# Designing a nanobody against a cation transporter

Our target is a cation transporter: MRITLEELRASNDLVIDLLEIISLEGQHYMARLTLDGRELLLSDKRGITSLFRSSWEIQDTLATFRVRETQVVHPSAYHEMVGMEPAEIEPMRIRIQREKS

Our starting nanobody, numbered sequentially along the chain, is: EVQLVESGGGLVQPGGSLTLSCAASGSTLIPIEMAWYRQAPGKKRELVAGITRAGNAVYMDSVKGRFTISRDNAKNSVYLQMNSLRAEDTAVYYCAAIIISRPPGQYWGQGTLVTVSS

Predicted starting complex, target first:
């Protein structure tokens, strides 16, 4: 399922339970949001996944929303990693804070 | 174990320059993101500048044009060149890195004090 930034902004009192900042090969990041148990990819109005150049761009884009937890996720590049160890295929998850207090 | 060690802080006059350095040790893995944050007394820690493994940099608005972040992936190091320093830049500066293995995590340095005063 997908969601646009416009659709997010139209909701009052929205709380994002989990923000997954997915680090992709080729220097790009995408955002997956968990809202009330639904997983939604941040996309444009054409349904194309929005791409960002850093985790900070995603955090800045979503700065006006309440986010309970943020993770950086590094999935395996499985298409070029065929024959890799099974542990190297699983995504790694790093809980982060936008700003440390 | 992974450790981040900052250096280069000190006392400088307004308009002066400093270079901060930070090295990640205890891992051979290249951080996917490295950054400088700062915290002035009584204020929240804020991102100053960040840089991705690929070299994409971000800056807070008040430092754009004055500060330059760079990294040396071979040394797992990040640098902050600070020019045209102002009293408002006075803070403890912290290095941070996101490392994707052994163990994965967001890591922080101990901080280095930068004081801009006449």
């Amino acid at each position: 399922m997908r969601i646009t930034l416009e659709e997010l902004r139209a909701s009052n009192d929205l709380v994002i339970d989990l923000l997954e900042i997915i680090s992709l090969e080729g220097q790009h990041y995408m955002a997956r949001l968990t809202l009330d148990g639904r997983e939604l990819l941040l996309s444009d109005k054409r349904g194309i996944t929005s791409l960002f150049r850093s985790s900070w761009e995603i955090q800045d884009t979503l700065a006006t929303f309440r986010v309970r937890e943020t993770q950086v996720v590094h999935p395996s590049a499985y298409h070029e990693m065929v024959g890799m160890e099974p542990a190297e295929i699983e995504p790694m998850r790093i809980r982060i804070q936008r700003e440390k207090s | 174990e992974v450790q981040l060690v900052e250096s280069g802080g000190g006392l400088v006059q307004p308009g002066g320059s400093l270079t901060l350095s930070c090295a990640a040790s205890g891992s051979t893995l290249i951080p996917i993101e490295m950054a400088w944050y700062r915290q002035a007394p009584g204020k929240k820690r804020e991102l100053v500048a960040g840089i991705t493994r690929a070299g994409n940099a971000v800056y807070m608005d008040s430092v754009k044009g004055r500060f330059t972040i760079s990294r040396d992936n071979a040394k797992n190091s990040v640098y902050l060149q600070m020019n045209s320093l102002r009293a408002e830049d006075t803070a403890v500066y912290y290095c941070a890195a996101i490392i994707i293995s052994r163990p994965p995590g967001q890591y922080w340095g101990q901080g280095t004090l930068v004081t801009v005063s006449s």

Every structure and binding effect we discuss is computed, not measured.

## CDR2 and CDR1 around target Gln27 and Trp56

We begin with binder Ala54 to Lys, in CDR2, where the alanine rests against target Gln27. Introducing this mutation sharply lowers the predicted affinity. No reliable pose emerges, perhaps because a long, charged lysine cannot fit where a methyl group sits. The starting design remains our template, the best so far, on which each mutant is built.

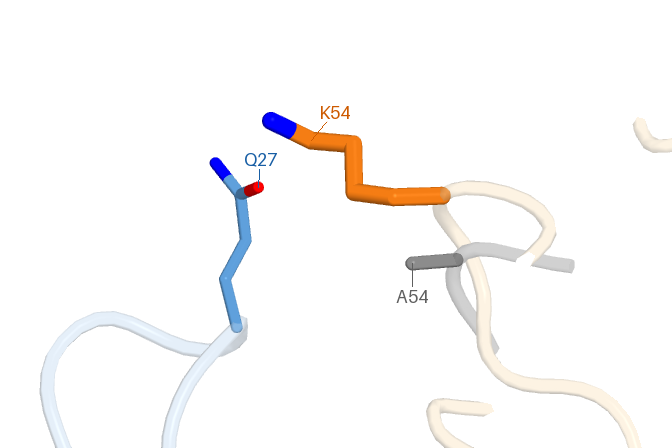
Ala54 to Lys beside target Gln27, with the old side chain gray, the new one orange and target residues blue. Only one of the repeated predictions is pictured each time, with dashes for its possible hydrogen bonds; the text counts only contacts that most of the models share.

Next is Ala35 to Gln, in CDR1, where the alanine lies against target Trp56. With glutamine, the binder is predicted to grip far worse. Its placement becomes uncertain, and we can infer that a larger, polar group suits the space beside the indole ring poorly.

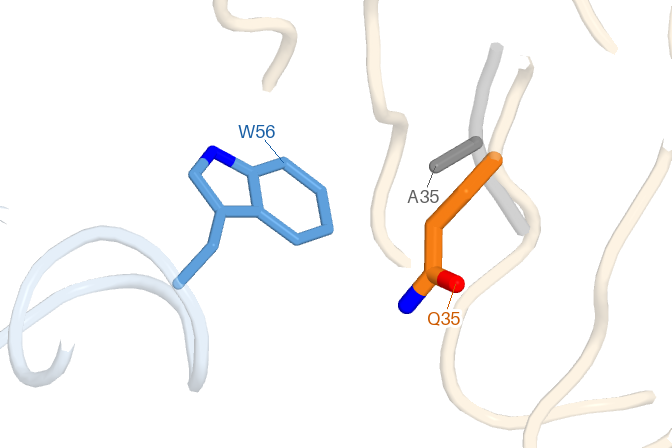
Ala35 to Gln beside target Trp56.

Now consider Glu33 to Ser. The glutamate hydrogen-bonds to target Tyr29 and Ser55, including the Ser55 backbone, and lies against both and Trp56. With serine introduced, computed affinity falls steeply, and there is no dependable pose. Serine can form hydrogen bonds too, but is probably too short to bridge these partners.

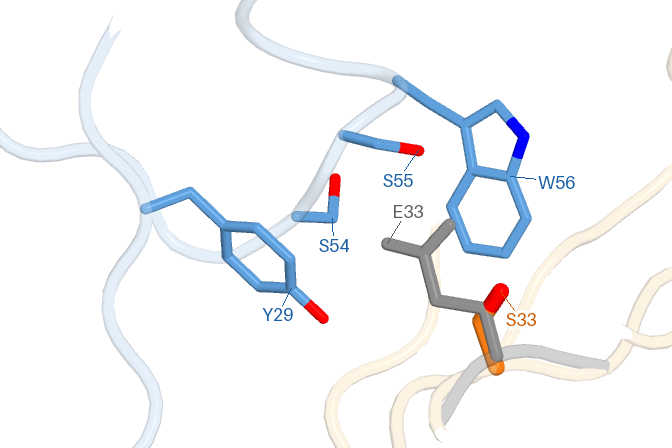
Glu33 to Ser, overlaid on the template's pose, with target Tyr29, Ser55 and Trp56.

## CDR3 on the target's strands

Here we pair Ile98 to Leu with Gln106 to Leu. Ile98 touches target Val72, Ile94 and Ile96, while Gln106 touches target Ile96 and hydrogen-bonds to the Gln97 backbone. Introducing both raises the predicted affinity, so this mutant becomes the template.

Leu98 keeps target Val72 and Ile94, Leu106 keeps Ile96 without the hydrogen bond, and binder Arg102 gains contact with target Met92. Leucines plausibly suit these hydrophobic strands, though this comparison cannot divide the credit.

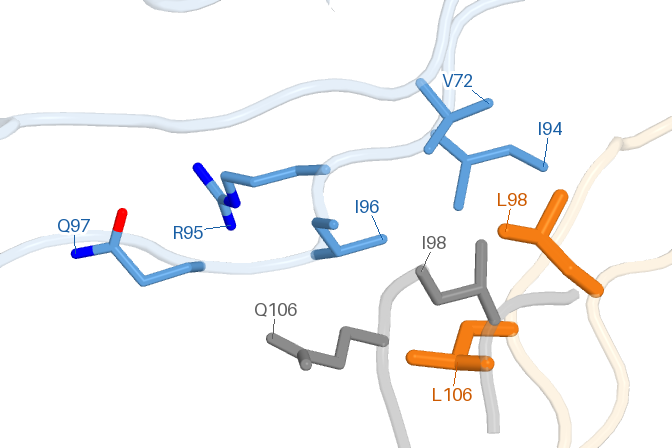
Ile98 to Leu and Gln106 to Leu, with target Val72, Ile94, Ile96 and Gln97.

What happens if we return Leu98 to Ile, changing only the residue against target Val72 and Ile94? The modelled grip is far worse, with no trustworthy pose. So leucine at 98 matters, at least alongside Leu106, and we keep it. Since these side chains are isomers, the likely reason is where they branch.

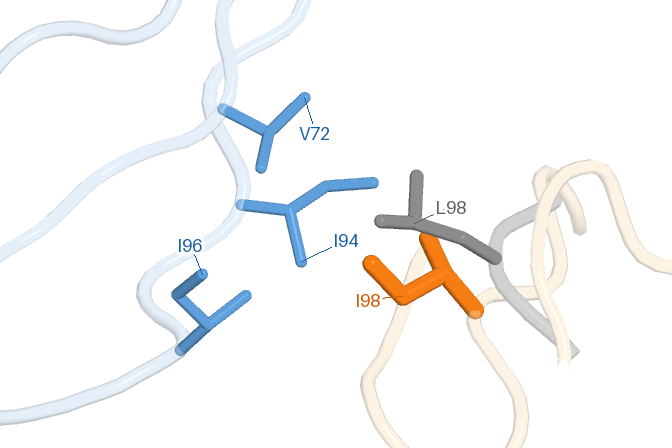
Leu98 to Ile, with target Val72, Ile94 and Ile96.

Further along the loop comes Arg102 to Pro, where the arginine leans on target Met81 and Met92. With proline introduced, predicted affinity holds about steady. Proline retains only Met92, and binder Ile100 loses its own contact with that methionine. The charge appears dispensable, but the template stays unchanged.

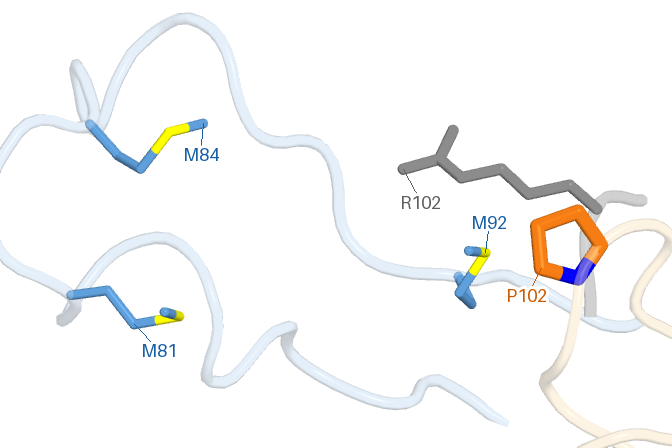
Arg102 to Pro, with target Met81, Met84 and Met92.

## Target Trp56 together with Ile94 and Ile96

Our next mutant combines Ala35 to Leu with Leu106 to His, at positions touching target Trp56 and Ile96 respectively. Introducing them greatly lowers the expected affinity and leaves the pose unresolved. Crowding at 35 would explain both this and the glutamine result, although a polar histidine facing isoleucine may contribute.

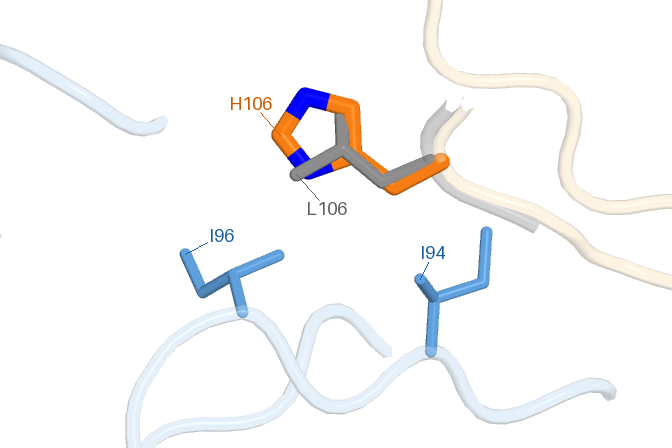
Leu106 to His, overlaid on the template's pose, with target Ile94 and Ile96.

Now take Glu33 to Tyr, Gly105 to Trp and Leu106 to Asp. Glu33 bonds to target Tyr29 and Ser55, Gly105 grazes target Ile94, and Leu106 meets Ile96. With these mutations, the binder is predicted to grip much worse, and we cannot place it reliably. Lost hydrogen bonds, added bulk and a charge against a hydrophobic surface are all candidate causes.

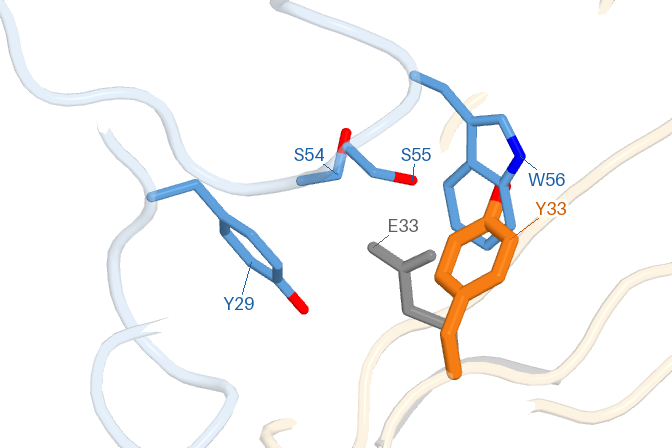
Glu33 to Tyr, overlaid on the template's pose, with target Tyr29, Ser55 and Trp56.

Then come Gly50 to Pro and Gly105 to Asp. These glycines only brush target Trp56 and Ile94, respectively. With both replaced, computed affinity drops sharply, and no convincing pose appears. Proline may distort the binder's backbone, or aspartate may sit badly beside isoleucine, but we cannot separate the two.

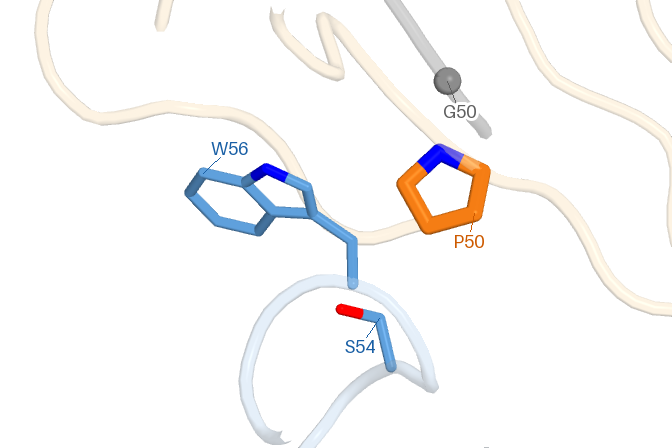
Gly50 to Pro, with target Ser54 and Trp56.

## CDR2 and CDR1 near the target's loops

We turn to binder Arg53 to Gly. This arginine hydrogen-bonds to the backbone of target Glu25. Introducing glycine leaves predicted affinity about the same, and the template keeps its arginine. Glycine makes no lasting target contact, which suggests the bond adds little, perhaps because water can replace it.

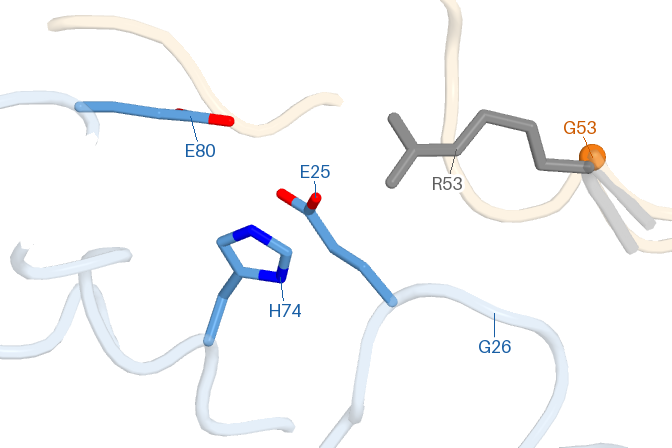
Binder Arg53 to Gly, with target Glu25, Gly26 and Glu80.

Consider Leu29 to Ile, at a CDR1 position with no consistent target contact. With isoleucine, the binder is predicted to grip better, and we have a new template. Yet Ile29 has no consistent contact either, while binder Arg102 and Leu106 lose touch with target Met92 and Ile96. The contacts do not explain this gain.

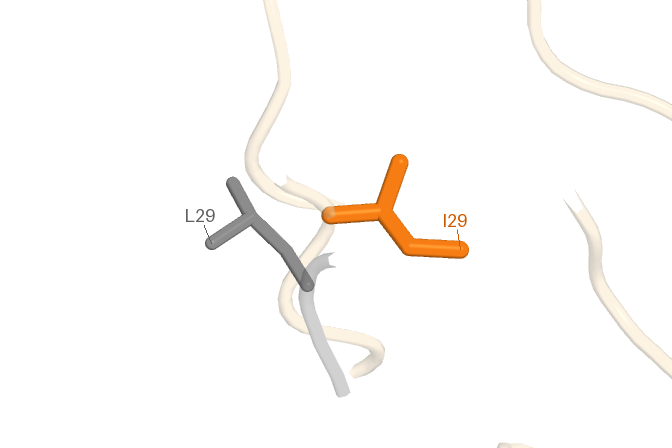
Binder Leu29 to Ile, with no target residue near enough to draw.

## CDR3 and CDR1 around target Met92, His74 and Ser23

Next is Pro104 to Ile, where the proline sits against target Met92 and Ile94. With isoleucine introduced, modelled affinity falls a long way, and the pose is uncertain. Hydrophobicity alone seems insufficient here, and the proline ring may hold CDR3 in a shape that fits.

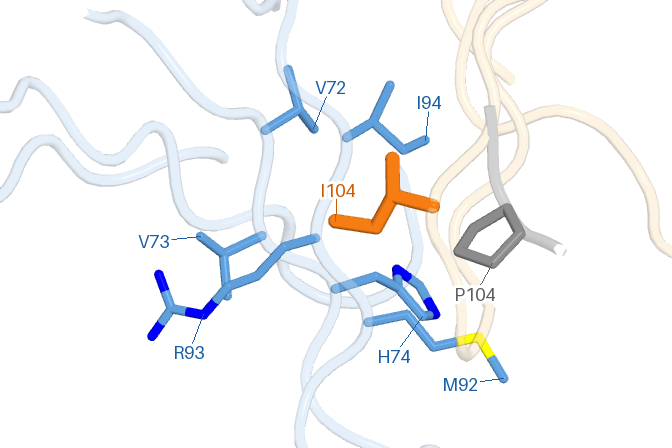
Pro104 to Ile, overlaid on the template's pose, with target Met92 and Ile94.

Now we combine Ile32 to Leu, Arg102 to Pro and Pro103 to Asn. Ile32 skims target Ser23, Tyr29, Val72 and His74, while the other two have no persistent target contact. Introducing all three raises the predicted affinity, and we carry them forward.

Leu32 settles against target Ser23, while Pro102 and Asn103 still lack stable partners. Better packing at 32 is plausible, but so is a CDR3 reshaped by the shifted proline.

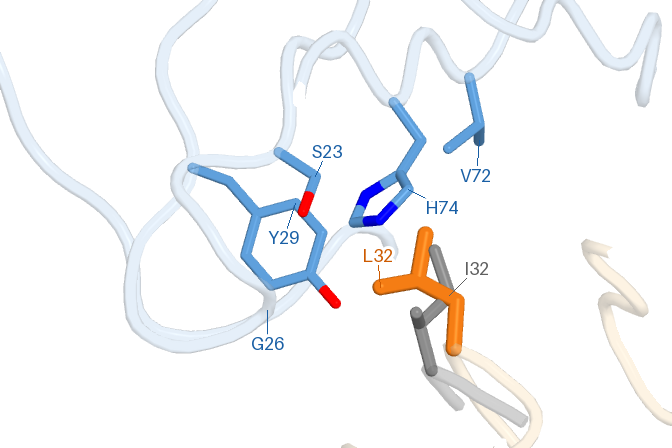
Ile32 to Leu, with target Ser23, Tyr29, Val72 and His74.

The next mutant carries Ile29 to Leu, Leu32 to Ile and Arg53 to Tyr. In the current template, Ile29 touches target Glu80, Leu32 touches target Ser23, and binder Arg53 forms a salt bridge with Glu80. With these mutations, the computed grip is worse. Leu29 and Tyr53 hold no regular contact, and Ile32 only grazes target Ser23, Tyr29 and Val72. Any of these losses could contribute.

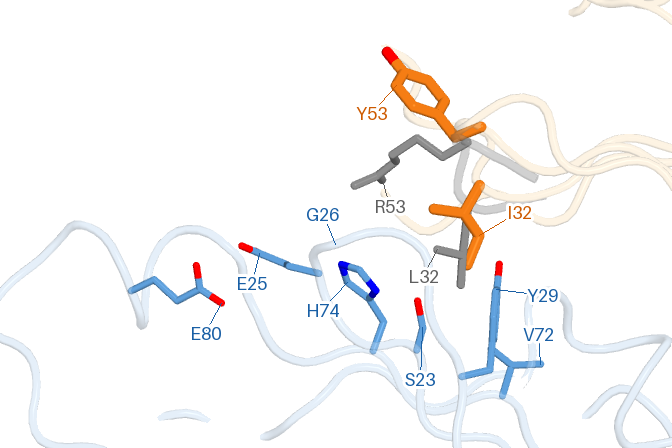
Binder Leu32 to Ile and Arg53 to Tyr, with target Ser23, Tyr29, Val72 and Glu80.

Take Leu32 to Ile again, now with Ile100 to Leu and Pro104 to Leu. On the target, Leu32 meets Ser23, Ile100 meets His74, and Pro104 meets Met92 and Ile94. With these introduced, expected affinity falls steeply, leaving no credible pose. Losing the proline could explain this, as with isoleucine at 104, but the other mutations may share the blame.

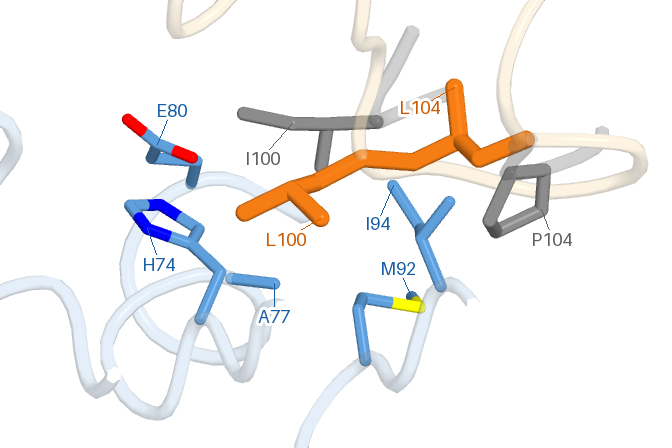
Pro104 to Leu and Ile100 to Leu, overlaid on the template's pose, with target His74, Met92 and Ile94.

## Around target Ser54 and Ser55

Back in CDR2, we have Thr52 to Ala, where the threonine rests on target Ser54. Introducing alanine greatly lowers the predicted affinity. It makes only glancing contact with target Arg53, Ser54 and Trp56, and binder Asn56 loses its hydrogen bond to the target's Arg53 backbone. Threonine probably both fills space and positions its loop.

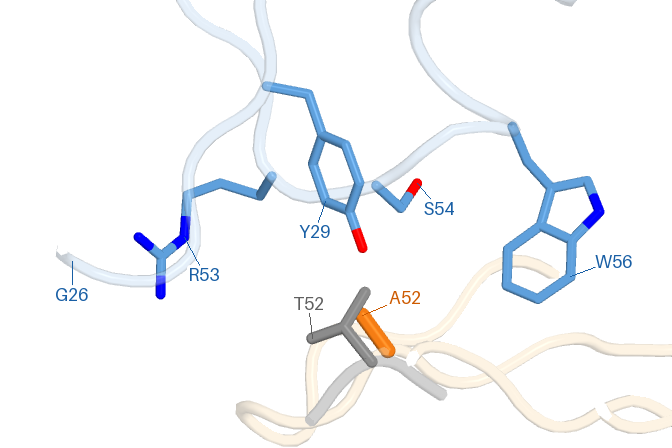
Thr52 to Ala, with target Arg53, Ser54 and Trp56.

Now we pair Glu33 to Tyr with Ser101 to Leu. Glu33 has its hydrogen bonds to target Tyr29 and Ser55, while Ser101 just reaches target Met81. With this pair, the binder is predicted to grip far worse, and its position is unresolved. Losing the glutamate's bonds would fit every mutant at 33, though Leu101 is never tested alone.

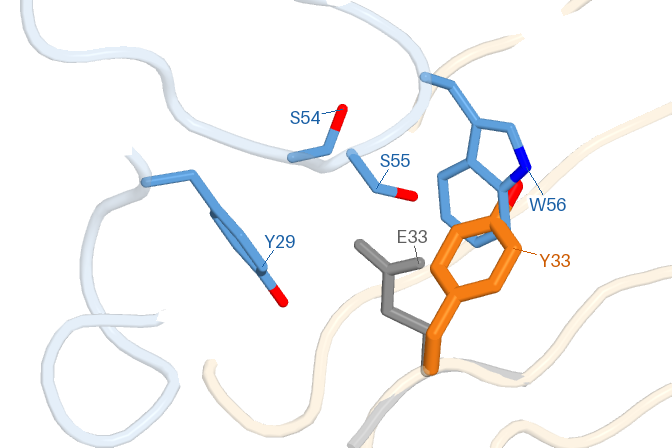
Glu33 to Tyr, overlaid on the template's pose, with target Tyr29, Ser54, Ser55 and Trp56.

## The whole interface

Our best design carries Leu29 to Ile, Ile32 to Leu, Ile98 to Leu, Arg102 to Pro, Pro103 to Asn and Gln106 to Leu. It is predicted to bind far better than the start, with a confidently modelled interface.

Its sequence is: EVQLVESGGGLVQPGGSLTLSCAASGSTIIPLEMAWYRQAPGKKRELVAGITRAGNAVYMDSVKGRFTISRDNAKNSVYLQMNSLRAEDTAVYYCAALIISPNPGLYWGQGTLVTVSS

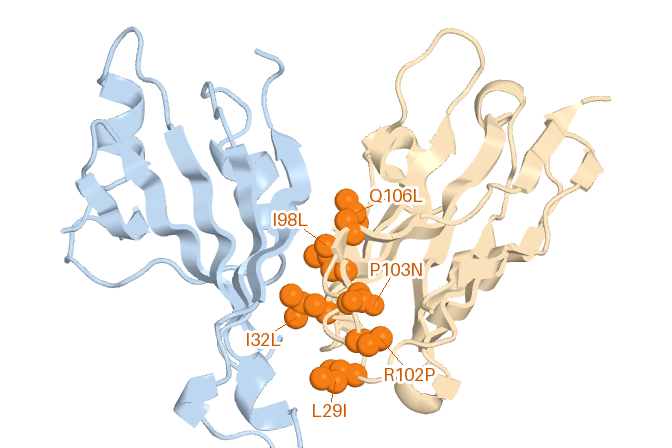
The final complex, with the target pale blue, the binder pale orange and side chains that differ from the start as orange spheres.

So what does this target want? Around its Tyr29 and Ser54 to Trp56, the predictions favor a binder with glutamate at 33 for hydrogen bonding, threonine at 52 for close packing, and a small alanine at 35. Binder Leu47 and Val58 also cover Trp56, Asn56 bonds to the target backbone, and Ala54 fits against target Gln27.

On the target's strands, the predictions favor nonpolar side chains of a particular shape: binder Leu98 against Val72 and Ile94, and Pro104 against Met92 and Ile94, with Ile100 meeting His74. They also favor binder Ile29 and, less certainly, Leu32. The binder's arginines at 53 and 102 look replaceable where tested alone, although Arg53 later pairs with target Glu80.

The predictions argue against bulk at binder positions 35 and 54, trimming Thr52, and replacing Glu33 or Pro104. They also warn us against treating leucine and isoleucine as interchangeable.